Side-chain replacements in a minibinder against glutaredoxin

The target is glutaredoxin: MTDAVQQRIADIVNGNDVVLFMKGTPLFPQCGFSSRAIAILEHLGVAYDSVDVLQDQAIRQGIKAFSDWPTIPQLYVKGEFVGGSDIMMEMYEAGELQQLMADQGVAAAN

The starting minibinder is: PPPRARRRALRARRAANAPIQLAIIEIIIEEGRALGLSEREIRRIVILFNYLFNAANGMDDEEEDLEEAAEAQQ

Predicted complex (target, then binder):
Amino acid sequence: MTDAVQQRIADIVNGNDVVLFMKGTPLFPQCGFSSRAIAILEHLGVAYDSVDVLQDQAIRQGIKAFSDWPTIPQLYVKGEFVGGSDIMMEMYEAGELQQLMADQGVAAAN
Amino acid sequence: PPPRARRRALRARRAANAPIQLAIIEIIIEEGRALGLSEREIRRIVILFNYLFNAANGMDDEEEDLEEAAEAQQ
């Protein structure tokens, strides 16, 4: 793990309002947890970006150290780590994820 | 089964399922356009399909992530 990889991750999460680090892409997720996370974001209707960690092993390893969270996917909102697929689902069911996006002023998807 | 065997089984399921999953995605896109759905509506259907498909077929490799994280702590 190098400072360069951590800086790349910091740049990504701070340069974009909503970022999901996932396995695969929104239209072809490669893991069930990643596909559930995308389904939640799509239902929320917020603008988001995704990073396919299967295409970048340095990011895959680095994101786990960056967040101190061992699994993929990982959601970041306004530069802050929110959680993985289970946390996203729990927050969504409680209305907390919807409230977070509203409180942070996250733009609607086009 | 042992972790290595479980990971091999998951990768085999993914390889077997990927052509089927992609074929269905293509059908969804083609039929959605023929029905006059917007590209946004088609995208939402594909995303829902992928979620249901991956869940139904056990496309979960969380154990691999946990093992990678444990190794990195050395």

All structures and binding outcomes described here are computed predictions, and none comes from an experiment.

The first mutant combines L10→R and E62→R, and it ranks better than the starting design. Binder position 10, in helix 1, makes no lasting contact with the target as either residue. In helix 2, both E62 and R62 lie against target F33 and T71, but arginine adds a salt bridge to target D86. That pairing may outweigh its closeness to the positive target R36, although the two replacements are not tested separately. The mutant becomes the reference, the best design so far, on which further replacements are made.

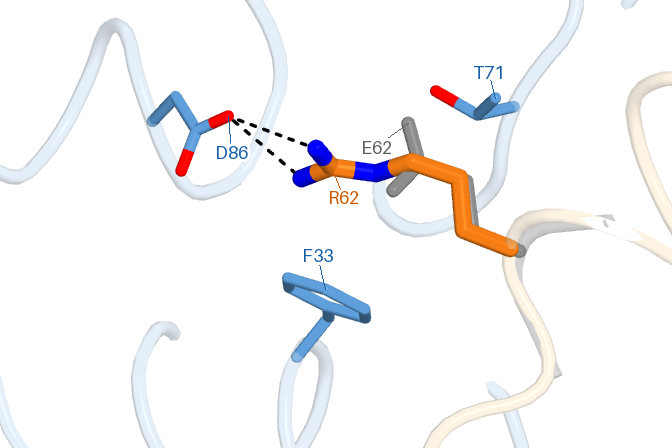
Binder E62→R beside target F33, T71 and D86, with the old side chain in gray, the new one in orange and target residues in blue. Only one of the repeated predictions is pictured each time, with dashes for its possible hydrogen bonds; some don't hold up in repeat predictions, and the text doesn't count them.

N54→L, in helix 2, is predicted to boost binding. The asparagine hydrogen-bonds to target S35 and the backbone of target P29 while touching C31 and G32. Leucine gives up those bonds and rests along the target stretch from P29 to G32, and binder Q21 gains a hydrogen bond to the P29 backbone. A nonpolar side chain probably suits this surface because it is less costly to remove from water than an amide. L54 joins the reference.

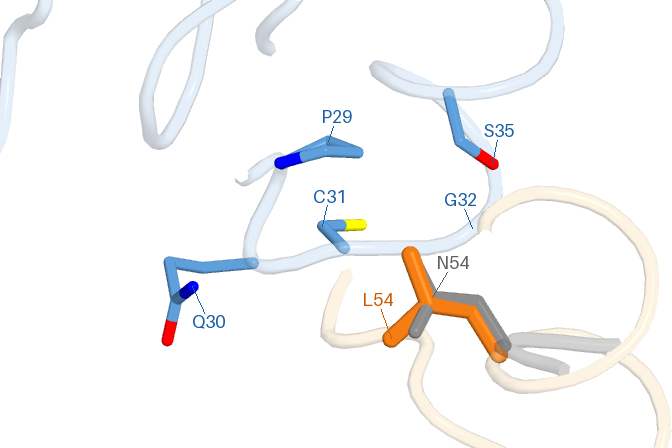
Binder N54→L with target P29, Q30, C31, G32 and S35.

Together, V46→I and M59→Q are predicted to be harmless but bring no gain. Either branched side chain at binder position 46 touches target L27. Q59 keeps the main-chain hydrogen bond that methionine makes with target G32 and adds one to the backbone of target Q30, while binder R43 loses its bond to target Y48. These small changes may offset one another, and the reference stays as it is.

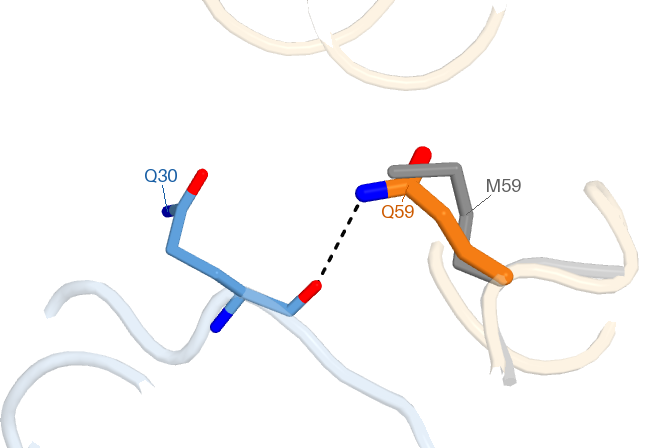
Binder M59→Q near target Q30.

The mutant carrying Q21→M and A69→L ranks far worse. In helix 1, methionine still meets target F28, but its side chain cannot make glutamine's hydrogen bond to the target P29 backbone. Toward the end of helix 2, leucine only grazes target P70, where alanine sits snugly. Binder D61 also loses its salt bridge to target K23, and several other contacts shift. The missing polar bonds are a plausible cause, though neither replacement can be blamed alone, and neither is kept.

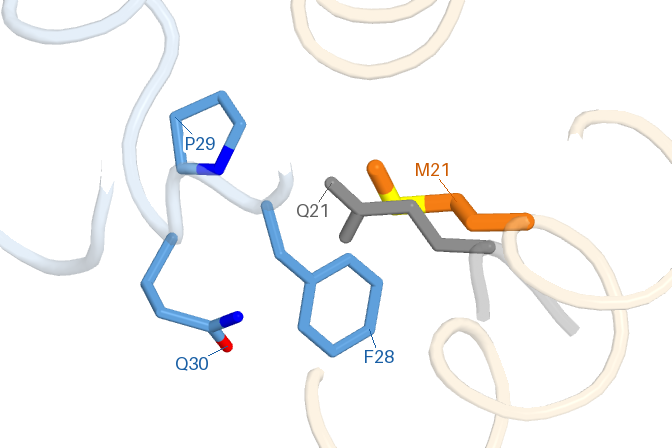
Binder Q21→M with target F28, P29 and Q30.

Pairing the reversion R62→E with A69→E is predicted to diminish binding. Contacts with target F33, T71 and P70 persist, but the salt bridge from binder position 62 to target D86 gives way to a close approach of negative charges. This agrees with the first mutant in suggesting that a positive side chain suits the site. Glutamate against the nonpolar ring of target P70 may also contribute. The reference keeps R62 and A69.

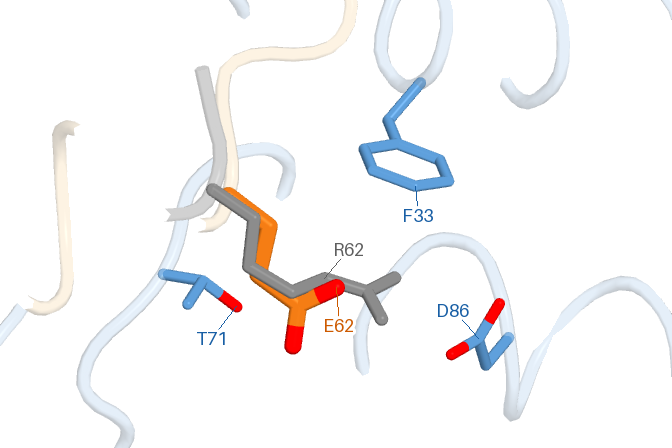
Binder R62→E with target F33, T71 and D86.

With R43→Y and D65→L, the design is much less likely to bind, by the model, and it cannot be placed reliably on the target. In the reference, R43 forms a salt bridge with target E42 and a hydrogen bond with target Y48, while D65 pairs with the basic target residues K23, R60 and K64. Removing charges at both ends of the interface could explain the result, but there are no dependable new contacts to check this against. Both replacements are dropped.

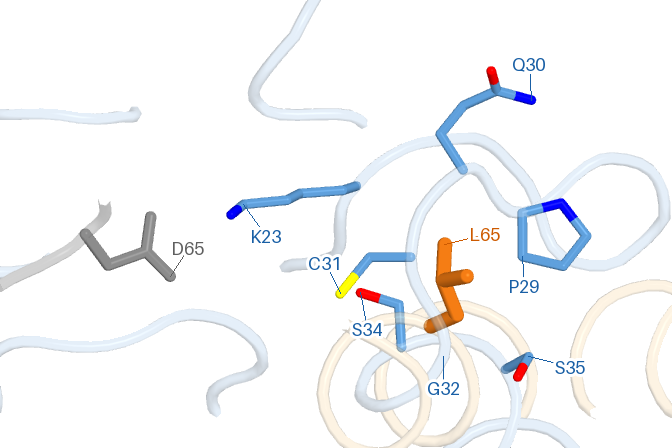
Binder D65→L, with the mutant laid onto the earlier design's pose, shown with target K23, P29 to G32, S34 and S35.

L66→F with A69→I leaves the ranking about where it was. Phenylalanine covers the same target residues as leucine, P70 and T71, and isoleucine keeps alanine's contact with P70 while also reaching target K64. Extra nonpolar bulk thus seems to be tolerated at this end of helix 2 without being rewarded, and the reference is unchanged.

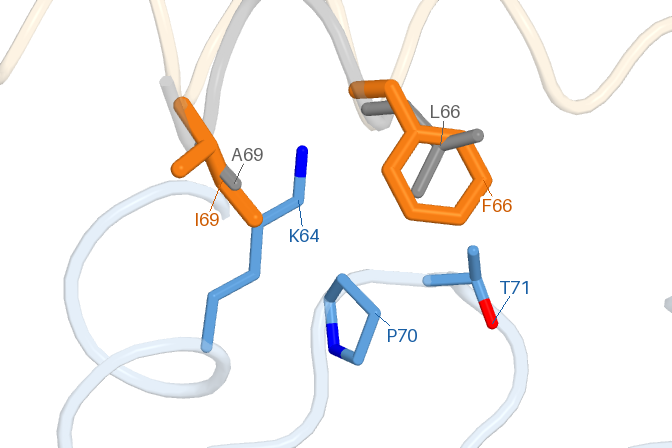
Binder L66→F and A69→I with target K64, P70 and T71.

The single replacement E68→D is computed to be about neutral. Glutamate forms salt bridges with target R60 and K64 and a hydrogen bond with target Q61, whereas the shorter aspartate hardly reaches them. These bonds apparently add little, perhaps because water competes for them or because a nearby negative charge is enough. The reference retains E68.

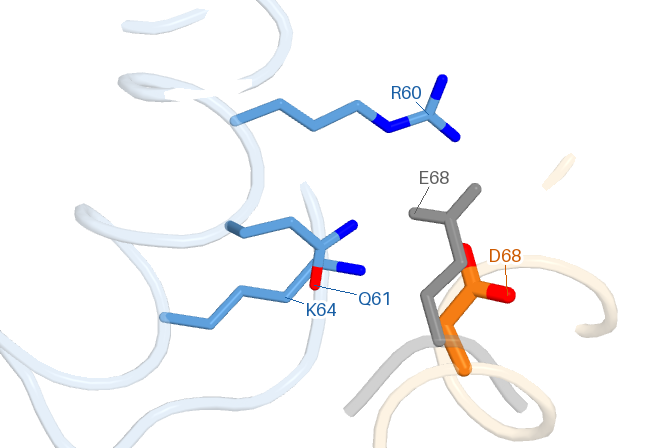
Binder E68→D with target R60, Q61 and K64.

Combining M59→Q with D65→A is predicted to be helpful. Q59 now has no persistent target contact, and A65 only brushes target F33 and T71, giving up aspartate's salt bridges to target K23, R60 and K64. The neighboring contacts rearrange: binder E64 takes over from D61 as a partner of target K23, and D61 meets target F33 and hydrogen-bonds to the target G32 backbone. A small residue at position 65 may let helix 2 settle more favorably. The earlier neutral mutant containing Q59 hints that alanine matters more, but does not isolate it. Both replacements enter the reference.

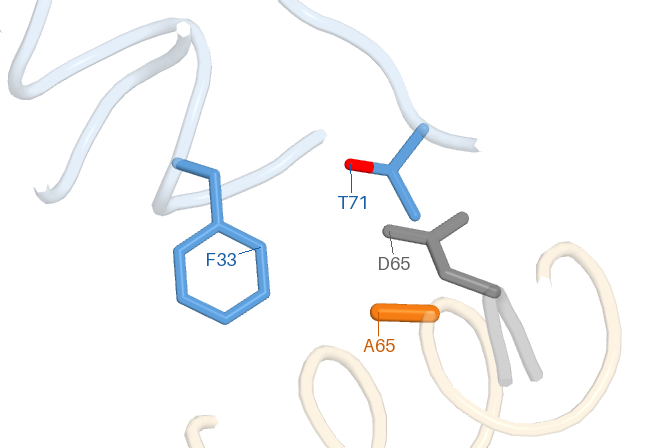
Binder D65→A near target F33 and T71, with the old binder laid onto the new pose.

N50→Y together with D61→L is computed to be highly unfavorable, and no trustworthy arrangement of the complex emerges. In the reference, binder N50 hydrogen-bonds to the backbone of target L27 and lies against P29, while binder D61 bonds to the backbone of target G32. Such bonds need close, well-aligned polar groups, which the larger replacements are unlikely to supply. This mutant cannot show how the loss is divided, and it is set aside.

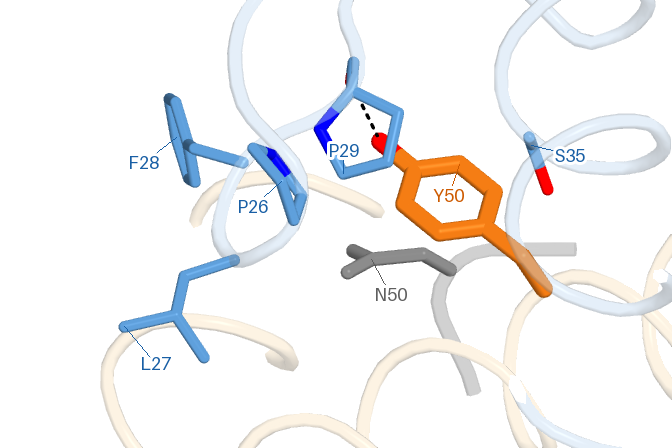
Binder N50→Y with target P26, L27, F28, P29 and S35.

The pair I25→M and R43→K is predicted to diminish binding sharply. In helix 1, the contact made by position 25 moves from target F28 to L27. Lysine preserves the salt bridge with target E42 but lacks arginine's hydrogen bond to target Y48. Since the charge is conserved, the cost may lie in that missing bond, in poorer cover of the F28 ring, or in both. Neither replacement is carried forward.

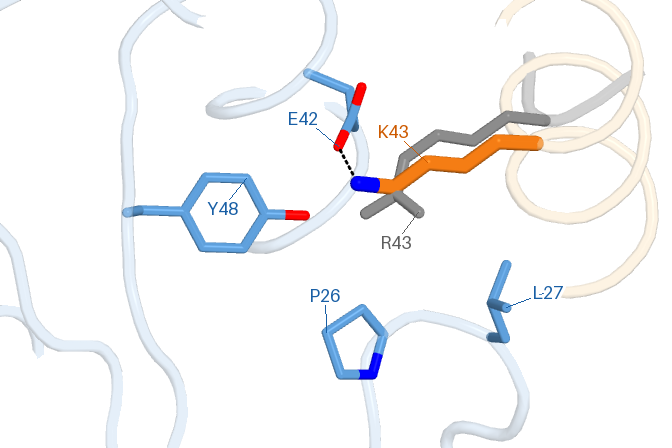
Binder R43→K with target P26, L27, E42 and Y48.

A mutant with I47→R and E64→A ranks far worse than the reference. Isoleucine fits against I38, A39 and E42 on a target helix. Arginine gains a salt bridge to E42 but loses I38, and binder R43 loses its bond to target Y48. Alanine at position 64 removes the salt bridge to target K23, and the bond from binder D61 to target G32 also disappears. The new charge pair seems a poor exchange for these contacts, so I47 and E64 remain.

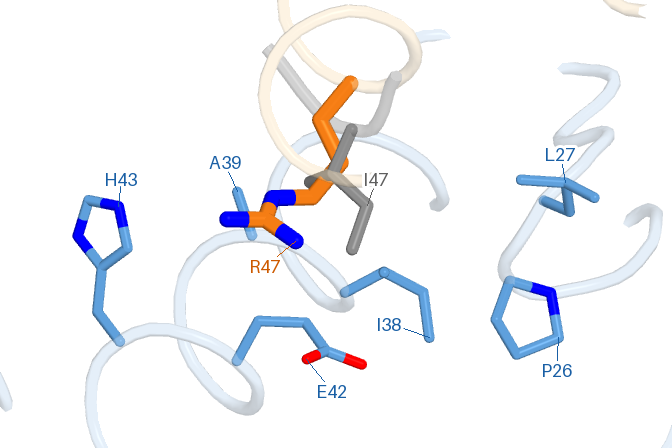
Binder I47→R with target P26, L27, I38, A39, E42 and H43.

On its own, D61→L is predicted to be very harmful. Leucine still lies against target G32 and F33, but it loses aspartate's contact with target C31 and the hydrogen bond to the G32 backbone. The salt bridge between binder E64 and target K23 goes as well. Here the loss traces to one replacement, which suggests that D61 anchors this part of helix 2 in a way that nonpolar contact cannot. The reference keeps aspartate.

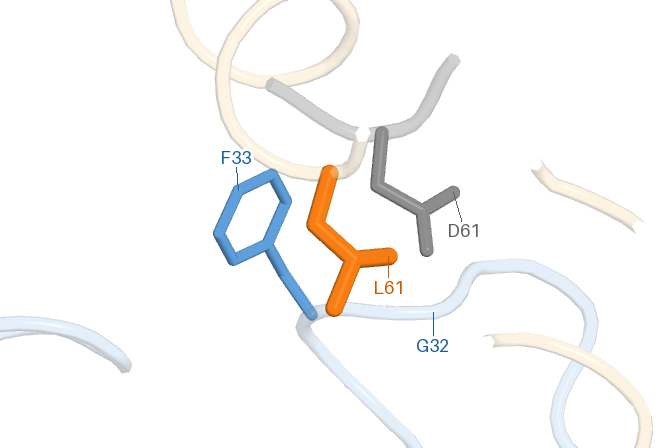
Binder D61→L near target G32 and F33, with the old binder laid onto the new pose.

When Y51→I accompanies D61→L, the model finds the design far less likely to bind than the reference and gives it no reliable position on the target. Binder Y51 ordinarily rests against target R36 and shares a backbone hydrogen bond with target S35. Isoleucine offers less reach, but D61→L is already damaging alone, so the result says little about position 51. The mutant is discarded.

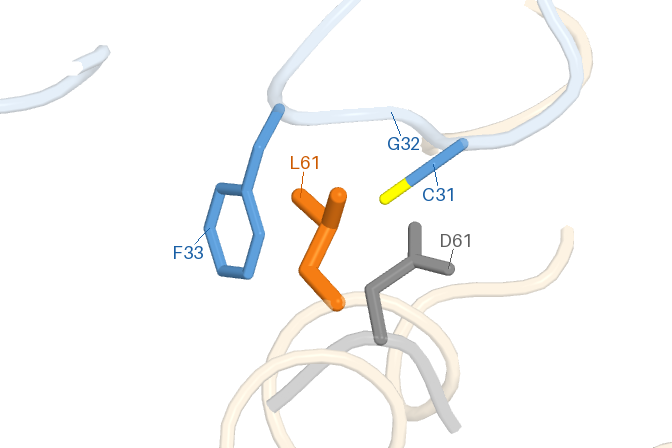
Binder D61→L near target C31, G32 and F33, with the mutant laid onto the earlier design's pose.

A18→F combined with N50→Y is computed to be strongly unfavorable, and the geometry of the complex is uncertain. In the reference, A18 of helix 1 only skims target F28 and Q30, while N50 bonds to the target L27 backbone. Aromatic rings at these positions may crowd the target loop. Both mutants containing Y50 fare badly, which casts suspicion on it, but each carries another replacement. A18 and N50 are retained.

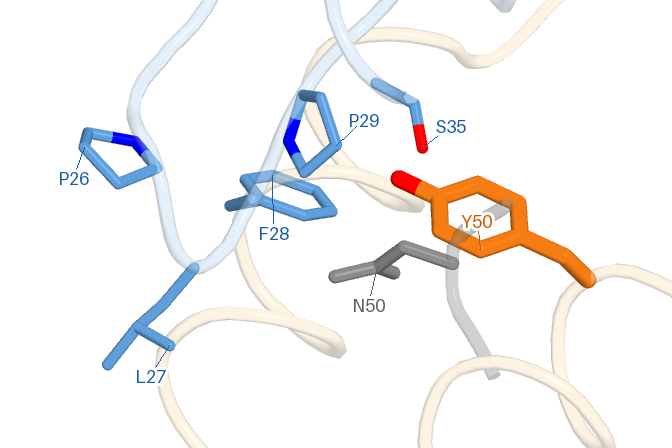
Binder N50→Y near target P26 to P29 and S35, with the mutant laid onto the earlier design's pose.

Q21→S alone ranks far worse, leaving no dependable model of the complex. Glutamine lies against target F28 and hydrogen-bonds to the backbone of target P29, and serine, though polar, is probably too short to do either. The earlier methionine had the length but lacked the bond, so both results fit the inference that binder position 21 needs reach and a polar tip. Q21 stays.

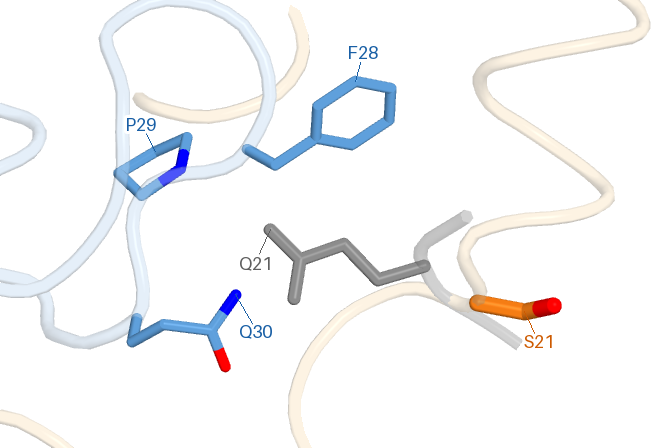
Binder Q21→S with target F28, P29 and Q30.

The best design overall carries L10→R, N54→L, M59→Q, E62→R and D65→A. It ranks far better than the starting design, and its interface is predicted with confidence.

Its sequence is: PPPRARRRARRARRAANAPIQLAIIEIIIEEGRALGLSEREIRRIVILFNYLFLAANGQDDREEALEEAAEAQQ

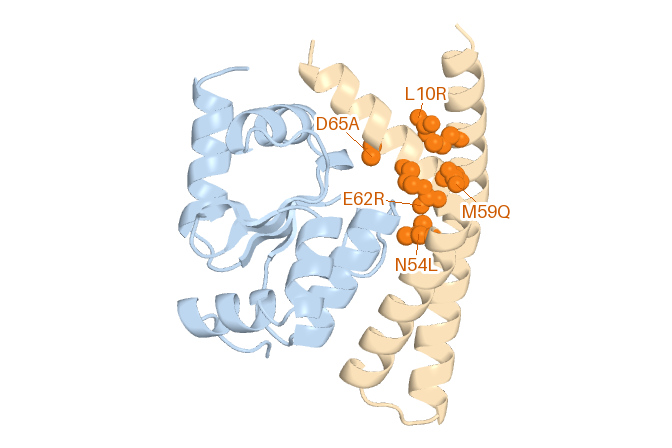
The whole final complex, with the target in pale blue, the binder in pale orange and side chains that differ from the start as orange spheres.

The predictions favor a binder that covers the target stretch from L27 to F33 with nonpolar side chains and hydrogen-bonds to its backbone. Single replacements give the clearest support to a long polar glutamine at binder position 21, a nonpolar leucine at 54 and a short, hydrogen-bonding aspartate at 61. Around them, binder L22 and I25 cover target F28, V46 meets target L27, and Y51 rests on target R36. Paired replacements suggest, less firmly, keeping binder N50 for the target L27 backbone, nonpolar I47 for target I38 and A39, R43 for target E42 and Y48, and acidic E64 for target K23. They also lean toward a small residue at binder position 65 and arginine over glutamate at 62, although R62 is not among the final design's steady contacts.

The predictions argue against shortening binder Q21 or making D61 nonpolar, and probably against an aromatic ring at position 50. Added bulk at binder positions 66 and 69 brings no computed benefit, and salt bridges to target R60 and K64 appear to matter less than a close fit and backbone hydrogen bonds around target P29 and G32.